The target is an HPt domain-containing protein from Algoriphagus.

Target sequence: MTNNYPELHQRIAEMSEGDDDFKMELTMAIYNGLQELLQKYQEGHQEQDQVKIQQIRHKVKPTIAMFEFDDLAESLASGKEILESVGFGDQFTSHAEQFLNLVRKAITEVEYLTK

Starting antibody Fv, numbered sequentially along each chain: VH: QVQLTESGPGLVAPSQSLSITCTVSGFSLSRRGVHWVRQPPGKGLEWLVVIWINGITGYNSALKSRLSISKDNSKSQVFLKMNSLQTDDTAMYYCARAHTMDYWGQGTTLTVSS VL: DIELTQSPATLSVTPGDSVSLSCRASQSVGTSLHWYQQKSHESPRLLIKYASKLESGIPSRFSGSGSGTDFTLSINSVETEDFGMYFCQQSSIFSSTFGGGTKLEIK

Predicted complex (target, then binder):
Amino acid sequence: MTNNYPELHQRIAEMSEGDDDFKMELTMAIYNGLQELLQKYQEGHQEQDQVKIQQIRHKVKPTIAMFEFDDLAESLASGKEILESVGFGDQFTSHAEQFLNLVRKAITEVEYLTK
Amino acid sequence: QVQLTESGPGLVAPSQSLSITCTVSGFSLSRRGVHWVRQPPGKGLEWLVVIWINGITGYNSALKSRLSISKDNSKSQVFLKMNSLQTDDTAMYYCARAHTMDYWGQGTTLTVSS
Amino acid sequence: DIELTQSPATLSVTPGDSVSLSCRASQSVGTSLHWYQQKSHESPRLLIKYASKLESGIPSRFSGSGSGTDFTLSINSVETEDFGMYFCQQSSIFSSTFGGGTKLEIK
């Protein structure tokens, strides 16, 4: 597996403060947040629903910042700019395909930490 | 041993701002977060805010516009500020170690009265 | 926001009785629910974390159960030092809520 987030395990461990229950809570919160991001962003794109995309972007932003998913943060900012300037279309579709692939990779790496 | 100690002004007039400090010992703010919780006289506990080791925060949504939290790791201090105080902000204010609030301070009383 | 409803509001018992305190969440919180005791003029004390895990130093007569929306704190053979307030708390990384509390008092 490619390790796109080599510091993620250590960041979860630091935040969990040596408590295995808190470590599982954090890991599951990240996993569930990324799964919802994948689902709602894809739905928002398919439905051409800017509000749904804005809502999921705002909801996931604290988790992305806390655990330094920088590639997701940068891609979300790019998607916001595209929607605000030209709206849905080929440029946003290309962005969404790339973004959702990044989210799937992040989910895979987080899922590995649940085992 | 782990200790948290709150210090604050005690009595303030309405419309003024609250500033209270939580001083911690026996652990590092670089390794544990801190919550603020208040309790009005004769009432239950109300969660206010958390600050985590990386500076990320969470706020009680009803109070977010009036609250801010910050910390100074080198001084082992967490700072709570609340603006636009009213009489119903009268309460005991506690700081507690995150995550499950395993250690609490003794609390500091704030009375908001003209 | 998640609301936690504790019942009963007051529970009057004799030392030696066994009791159960209820906490119900307005939506599922998984097992991210914790229990605190607060005696008169004292700070709260963590008893149970993650629904069922006894905190270090807490007597084994305390236990917790439940998941999702329905949670129970049980005290087997109440002792005189157990009287006071009991609060449940739901936690997440960015927010938290306390229940309204249950007062455990001597009959």

All structures and binding outcomes here come from computed models of the complex, not from measurements.

## Trial 1: VH 32 and VL 91

The first trial combines VH p.Arg32Tyr + VL p.Ser91His. VH Arg32, in CDR-H1, forms a salt bridge with the target's loop residue Glu17, while VL Ser91, in CDR-L3, grazes target Glu25.

The pair is predicted to bind better and becomes the reference, the design to beat. VH Tyr32 still rests against Glu17, and VL His91 brushes target Phe22 and Glu25. The salt bridge goes, as does a hydrogen bond from VH His99 to target Asp19, so the contacts do not readily explain the gain.

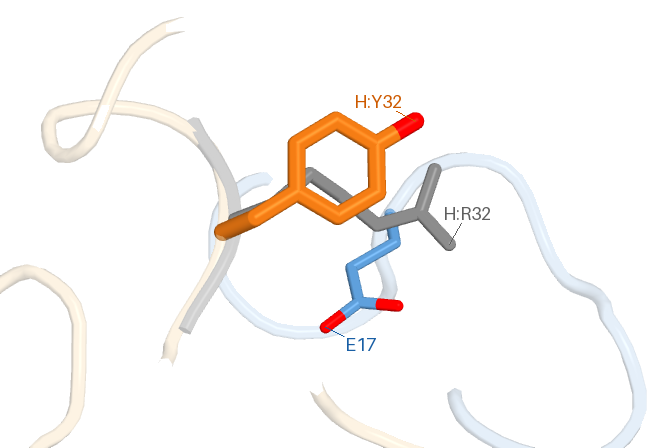
VH p.Arg32Tyr beside target Glu17, with the old side chain gray, the new one orange and the target blue. These views use one predicted model apiece and draw its polar contacts as dashes; only those that persist from model to model count as bonds in the text.

## Trial 2: VL 50

VL p.Tyr50Ala removes a CDR-L2 ring that lies against target Asp21 and hydrogen-bonds to target Glu25.

Predicted binding is far worse, and the complex has no reliable arrangement. Alanine offers neither a broad surface nor a hydroxyl, which suggests that one or both help anchor the antibody on this acidic stretch.

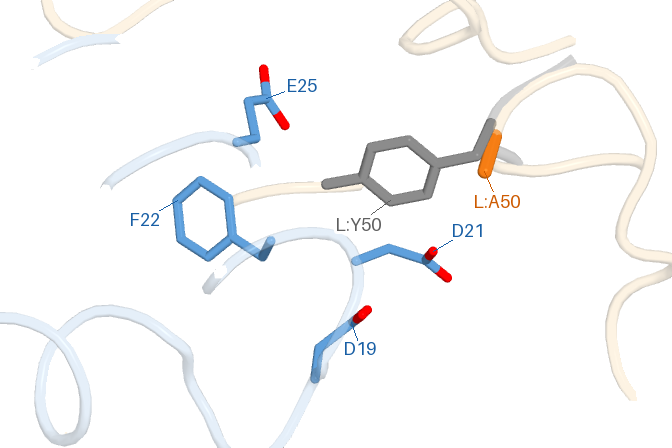
VL p.Tyr50Ala laid onto the reference pose, with target Asp19, Asp21, Phe22 and Glu25.

## Trial 3: VH 31 and VL 94

Next comes VH p.Arg31Ser + VL p.Phe94Asn. VH Arg31 only skims target Glu14 and Glu17, whereas VL Phe94 sits against target Pro62, Thr63 and Met66.

This variant is predicted to bind worse. VH Ser31 keeps the faint contacts, but VL Asn94 hardly reaches Pro62. Losing an aromatic ring from a largely nonpolar patch is the likelier cause, and a new salt bridge between VL Lys49 and target Asp19 does not compensate.

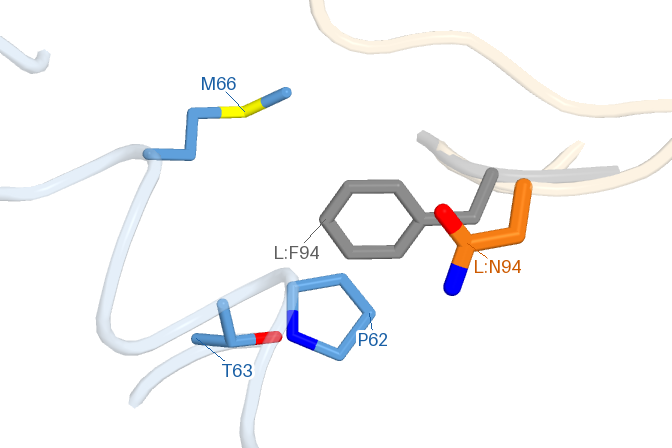
VL p.Phe94Asn near target Pro62, Thr63 and Met66.

## Trial 4: VH 31

VH p.Arg31Lys swaps one positive side chain for another where arginine grazes target Glu14 and Glu17.

Predicted binding is about the same, so the reference stays. Lysine touches both glutamates just as lightly, as might be expected of a conservative change at the rim.

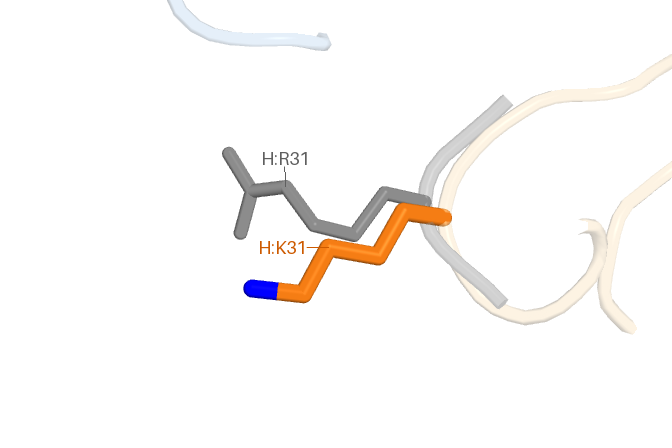
A close-up of VH p.Arg31Lys, with no target residue near enough to be drawn.

## Trial 5: VH 53 and VL 50, 93 and 94

This trial is VH p.Ile53Leu + VL p.Tyr50Phe + VL p.Ile93Leu + VL p.Phe94Gly. VH Ile53 contacts target Glu14 and Met15, and VL Tyr50 holds target Asp21 and Glu25. VL Ile93 and Phe94 together cover target Leu26, Pro62, Thr63, Met66 and Phe67.

The combination is predicted to bind far worse, with no dependable placement on the target. Removing the hydroxyl at VL 50 and the ring at VL 94 could both hurt, but their effects cannot be separated here.

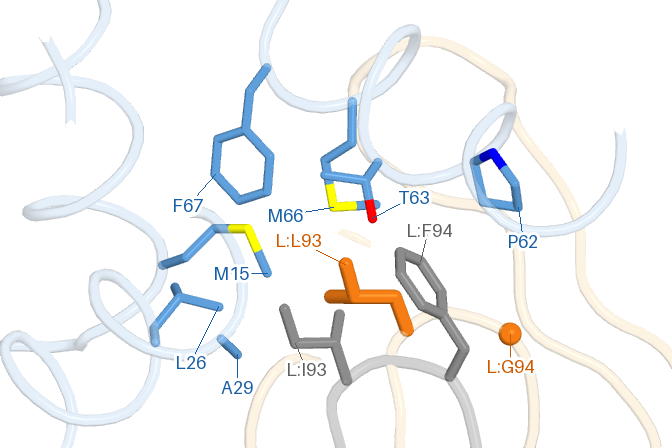
VL p.Ile93Leu + VL p.Phe94Gly among target residues including Leu26, Pro62, Met66 and Phe67.

## Trial 6: VH 99 and VL 32

VH p.His99Gly + VL p.Ser32Lys alters two hydrogen-bonding residues. VH His99, in CDR-H3, bonds to target Glu17 through side chain and backbone and touches target Asp19 and Phe22. VL Ser32 bonds to target Glu25.

The design is predicted to bind far worse, and its position on the target is uncertain. Glycine may leave a gap and loosen the loop, while lysine, despite its complementary charge, may be too long for serine's place.

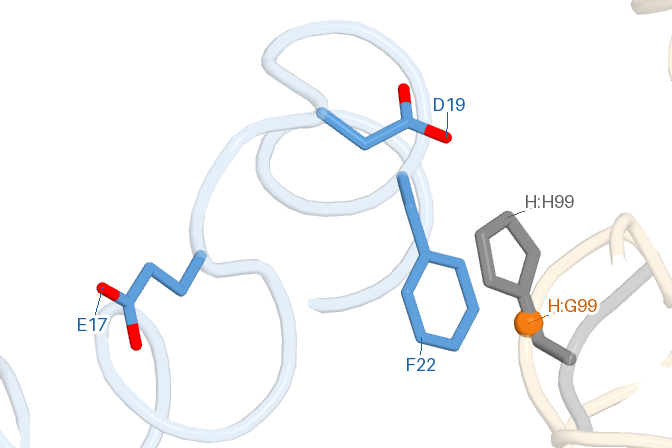
VH p.His99Gly with target Glu17, Asp19 and Phe22.

## Trial 7: VH 30 and 56, VL 55 and 91

Here the substitutions are VH p.Ser30Thr + VH p.Ile56Val + VL p.Glu55Met + VL p.His91Leu. VH Ile56 leans on target Met66, and VL His91 brushes target Phe22 and Glu25. The other two make no consistent contact.

Predicted to bind better, this set becomes the reference. VH Val56 meets target Pro62 and Ala65 as well as Met66, while VL Leu91 only grazes Glu25, and VH Thr30 and VL Met55 stay clear. Elsewhere, VH His99 replaces VL Ser32 as a hydrogen-bond partner of Glu25, and VL Lys49 pairs with target Asp19. Valine may sit more snugly, and removing a glutamate may help against an acidic surface, but neither effect is isolated.

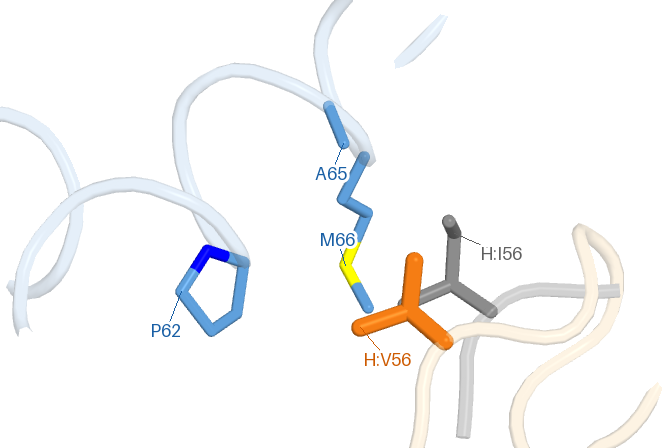
VH p.Ile56Val beside target Pro62, Ala65 and Met66.

## Trial 8: VL 93

VL p.Ile93Leu moves the branch point of a side chain that touches target Glu25, Leu26 and Met66.

Predicted binding is essentially unchanged, and isoleucine stays. Leucine keeps Leu26 and trades the other contacts for target Phe22, so this hydrophobic patch seems to accept either shape.

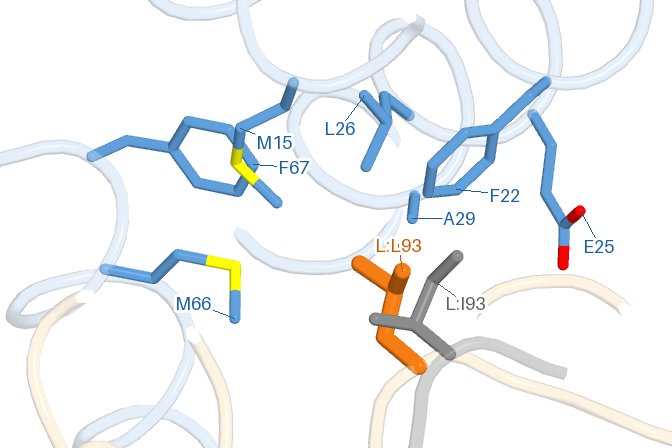
VL p.Ile93Leu among target residues including Phe22, Glu25, Leu26 and Met66.

## Trial 9: VH 54 and VL 50

In VH p.Asn54Gly + VL p.Tyr50Lys, the outgoing asparagine hydrogen-bonds to the backbone of target Met66, and the tyrosine engages target Asp21 and Glu25.

The pair is predicted to bind far worse and yields no trustworthy pose. Lysine might seem suited to acidic neighbors, but every variant lacking VL Tyr50 has fared badly, suggesting that charge cannot replace its ring and hydroxyl. VH Gly54 may contribute too.

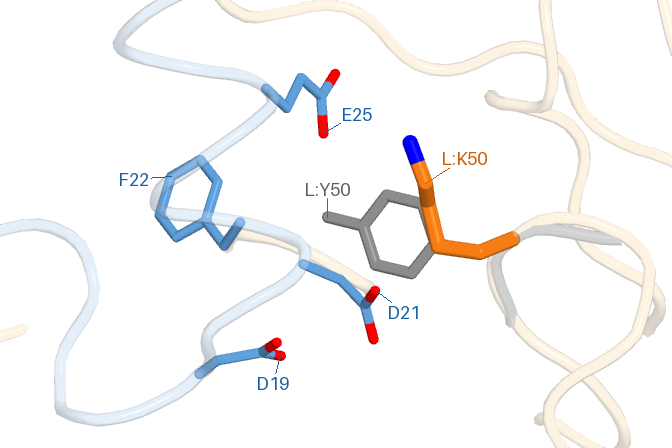
VL p.Tyr50Lys superimposed on the reference pose, near target Asp19, Asp21, Phe22 and Glu25.

## Trial 10: VL 92

VL p.Ser92Gly strips a small CDR-L3 side chain that only just reaches target Glu25.

The variant is predicted to bind better and takes over as the reference. Glycine makes no lasting contact, but VL Ser32 regains its hydrogen bond to Glu25, while VH Arg31 loses a salt bridge to target Glu17. The benefit is probably indirect, perhaps from extra room or backbone freedom.

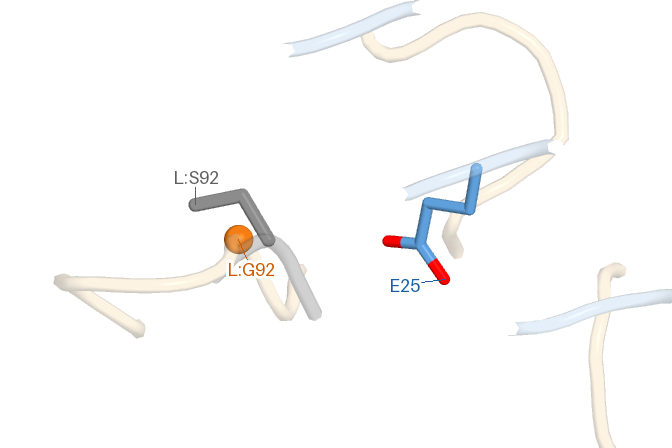
VL p.Ser92Gly near target Glu25.

## Trial 11: VH 32 and 53, VL 53

This trial makes VH p.Tyr32Trp + VH p.Ile53Ser + VL p.Lys53Tyr. VH Tyr32 rests on target Glu17, VH Ile53 touches target Met15, and VL Lys53 forms a salt bridge with target Asp21.

Binding is predicted to be far worse. VH Trp32 keeps the Glu17 contact, but VH Ser53 and VL Tyr53 both lose hold of the target. Giving up a hydrophobic contact and a charge pair together is a plausible explanation.

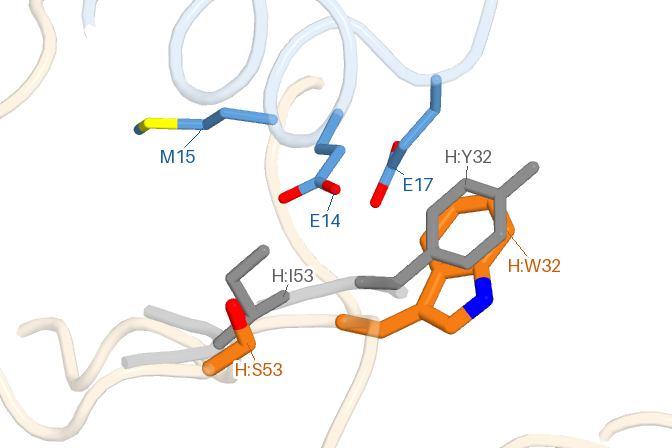
VH p.Tyr32Trp + VH p.Ile53Ser with target Glu14, Met15 and Glu17.

## Trial 12: VH 54 and 98, VL 93

The next combination is VH p.Asn54Phe + VH p.Ala98Leu + VL p.Ile93Met. VH Asn54 touches target Met66 and bonds to its backbone, VH Ala98 skims target Glu17, and VL Ile93 contacts target Glu25, Leu26 and Met66.

The result is predicted to bind better, making it the new reference. VH Phe54 spreads across target Arg11, Glu14 and Met66, and VL Met93 reaches target Met15, Leu26 and Phe67. VH Leu98 has no stable contact, but nearby VH Thr100 now hydrogen-bonds to Glu17. Broader nonpolar packing may outweigh the polar links lost at VH 54, VH His99 and VL Lys49, though the credit belongs to the set.

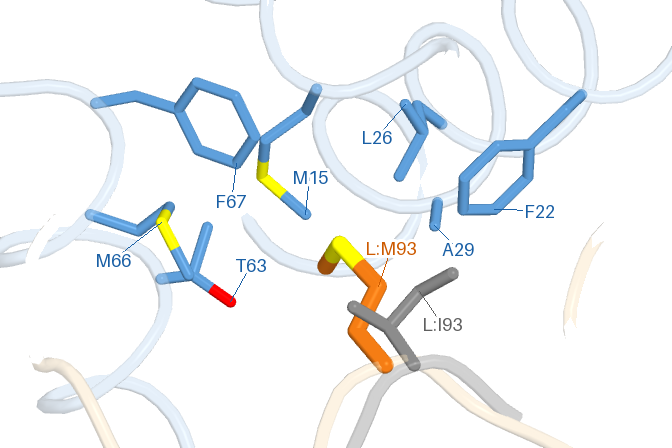
VL p.Ile93Met among target residues including Met15, Leu26 and Phe67.

## Trial 13: VH 32, 54, 56 and 100

VH p.Tyr32Asn + VH p.Phe54Tyr + VH p.Val56Ile + VH p.Thr100Ile spans all the VH CDRs. Tyr32 touches target Glu17; Phe54 covers target Arg11, Glu14 and Met66; and Val56 meets target Pro62, Ala65 and Met66. Thr100 bonds to Glu17 and nestles against target Asp19 and Phe22.

This design is predicted to bind far worse. VH Asn32 and Tyr54 add hydrogen bonds to Glu17 and Arg11, respectively. However, VH Tyr54 loses Glu14 and Met66, VH Ile56 loses Ala65, and VH Ile100 merely grazes Asp19. The new bonds apparently cannot repay the lost packing and threonine hydroxyl.

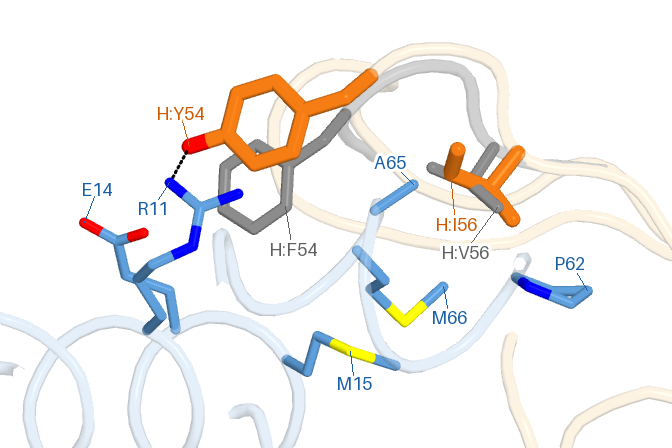
VH p.Phe54Tyr + VH p.Val56Ile with target Arg11, Glu14, Met15, Pro62, Ala65 and Met66.

## Trial 14: VH 53 and VL 94

VH p.Ile53Met + VL p.Phe94Ser replaces an isoleucine lying against target Glu14 and the ring covering target Pro62, Thr63 and Met66.

The antibody is predicted to bind far worse, and it shifts on the target. VH Met53 lands on target Leu26, VL Ser94 hydrogen-bonds to target Asn32, and VH Val56 and Thr100 lose contacts. VL Phe94 may help fix the orientation, although it has only been replaced alongside other residues.

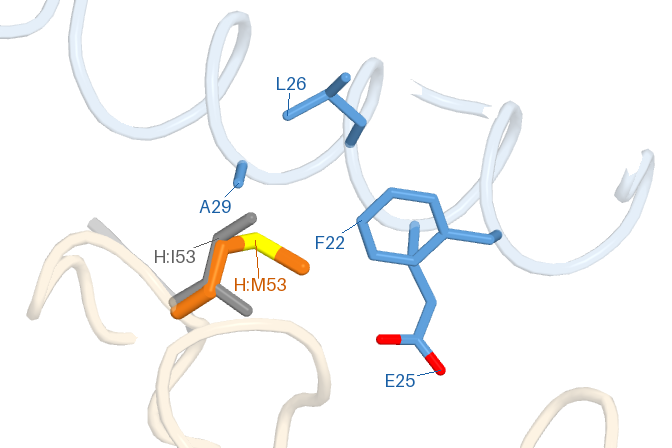
VH p.Ile53Met, with the old binder laid onto the new pose, near target Phe22, Glu25, Leu26 and Ala29.

## Trial 15: VH 33

VH p.Gly33Ala adds a methyl group to a CDR-H1 residue that lightly touches target Glu17.

The substitution is predicted to bind better and joins the reference. Alanine's own contact remains faint, but VH Phe54 moves from target Met66 to Met15, and VL Met93 gains target Ala29. The methyl may steady the loop or nudge its neighbors into a better fit.

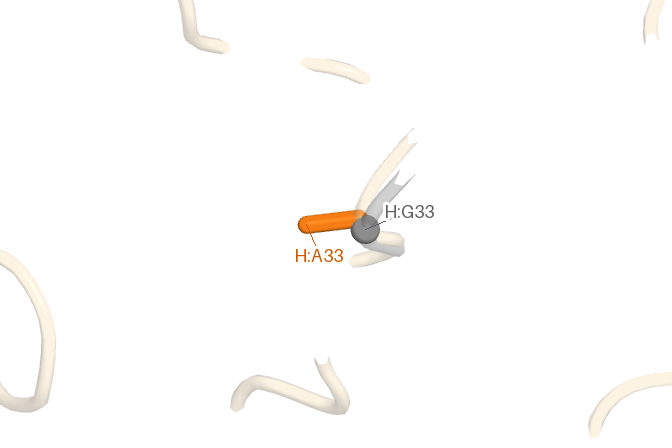
A close-up of VH p.Gly33Ala, where no target residue is close enough to show.

## Trial 16: VH 100

VH p.Thr100Asn changes the CDR-H3 residue that hydrogen-bonds to target Glu17 and fits against target Asp19 and Phe22.

Predicted binding is worse, with asparagine keeping only the Asp19 contact. Threonine probably suits this mixed site by pairing a hydroxyl for the carboxylate with a methyl for packing, a combination that neither asparagine nor isoleucine offers.

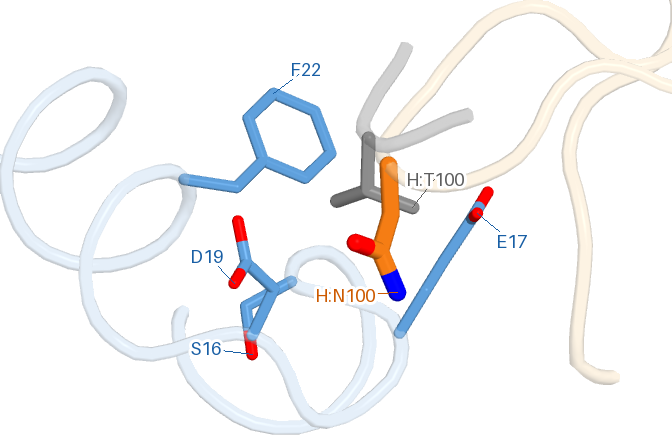
VH p.Thr100Asn beside target Ser16, Glu17, Asp19 and Phe22.

## Trial 17: VH 52

VH p.Trp52Ile shrinks a CDR-H2 side chain that spans target Met15, Phe22 and Met66.

The variant is predicted to bind far worse. Isoleucine reaches only Met66, and VH Thr100 loses its hydrogen bond to target Glu17 and its contact with Phe22. Polar links appear from VH Ala33 and VL Lys49, but they seem a poor substitute for an indole that bridges the hydrophobic patch.

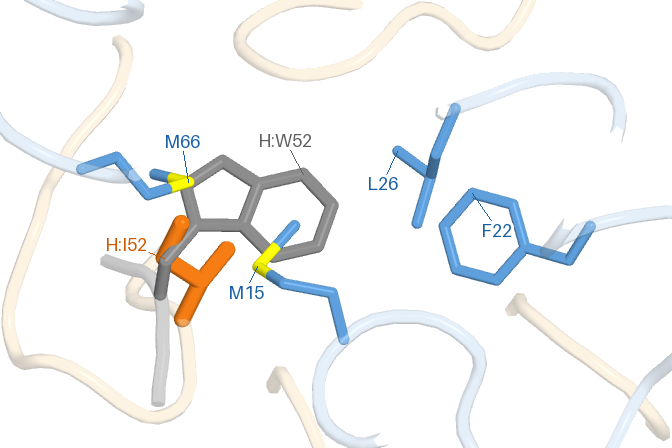
VH p.Trp52Ile with target Met15, Phe22, Leu26 and Met66.

## Trial 18: VH 56

VH p.Val56Met lengthens a side chain resting on target Pro62 and Met66.

Predicted binding stays about level, so valine is kept. Methionine holds Met66 but not Pro62, and VL Met93 loses target Ala29. The position appears tolerant, with no evident reward for extra length.

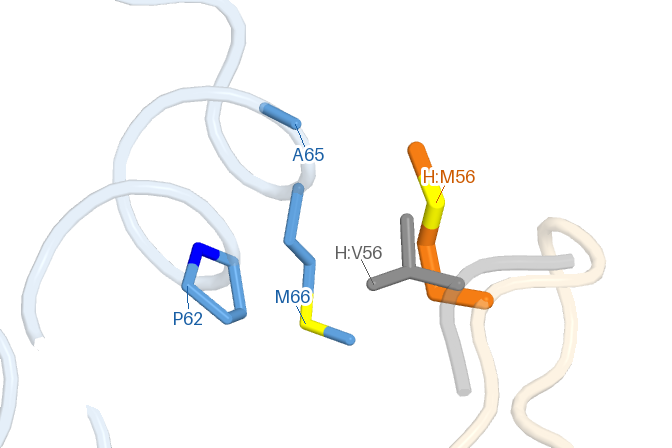
VH p.Val56Met near target Pro62, Ala65 and Met66.

## The final design

The best design is the reference from trial 15, which has a confidently modelled interface and is predicted to bind far better than the start. It carries VH p.Ser30Thr + p.Arg32Tyr + p.Gly33Ala + p.Asn54Phe + p.Ile56Val + p.Ala98Leu and VL p.Glu55Met + p.Ser91Leu + p.Ser92Gly + p.Ile93Met.

Final sequence: VH: QVQLTESGPGLVAPSQSLSITCTVSGFSLTRYAVHWVRQPPGKGLEWLVVIWIFGVTGYNSALKSRLSISKDNSKSQVFLKMNSLQTDDTAMYYCARLHTMDYWGQGTTLTVSS VL: DIELTQSPATLSVTPGDSVSLSCRASQSVGTSLHWYQQKSHESPRLLIKYASKLMSGIPSRFSGSGSGTDFTLSINSVETEDFGMYFCQQLGMFSSTFGGGTKLEIK

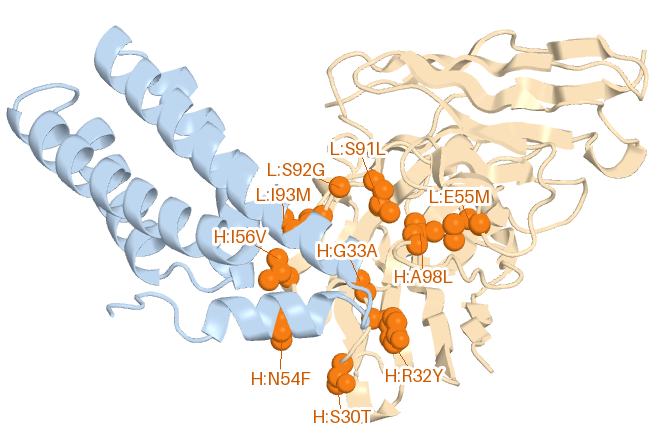
The whole final complex, with the target pale blue, the binder pale orange and side chains that differ from the start as orange spheres.

## What this target wants

The predictions favor broad nonpolar coverage of target Met15, Phe22, Leu26, Pro62, Met66 and Phe67. That means tryptophan at VH 52 and, judging from combined substitutions, phenylalanine at VL 94 and VH 54 and isoleucine at VH 53. VH 56 and VL 93 accept more than one hydrophobic shape, with valine and methionine, respectively, in the best design.

Along the acidic edge, the models favor well-placed hydroxyls: VL Tyr50 for target Glu25 and VH Thr100 for target Glu17. VH Tyr32 and His99 add packing, and VL Lys53 supplies a salt bridge to target Asp21. Just outside the main contacts, they prefer alanine at VH 33 and glycine at VL 92.

The changes to avoid, on these predictions, are shrinking the aromatic anchors, replacing VL Tyr50 or VH Thr100, and giving up close packing for an extra hydrogen bond or positive charge.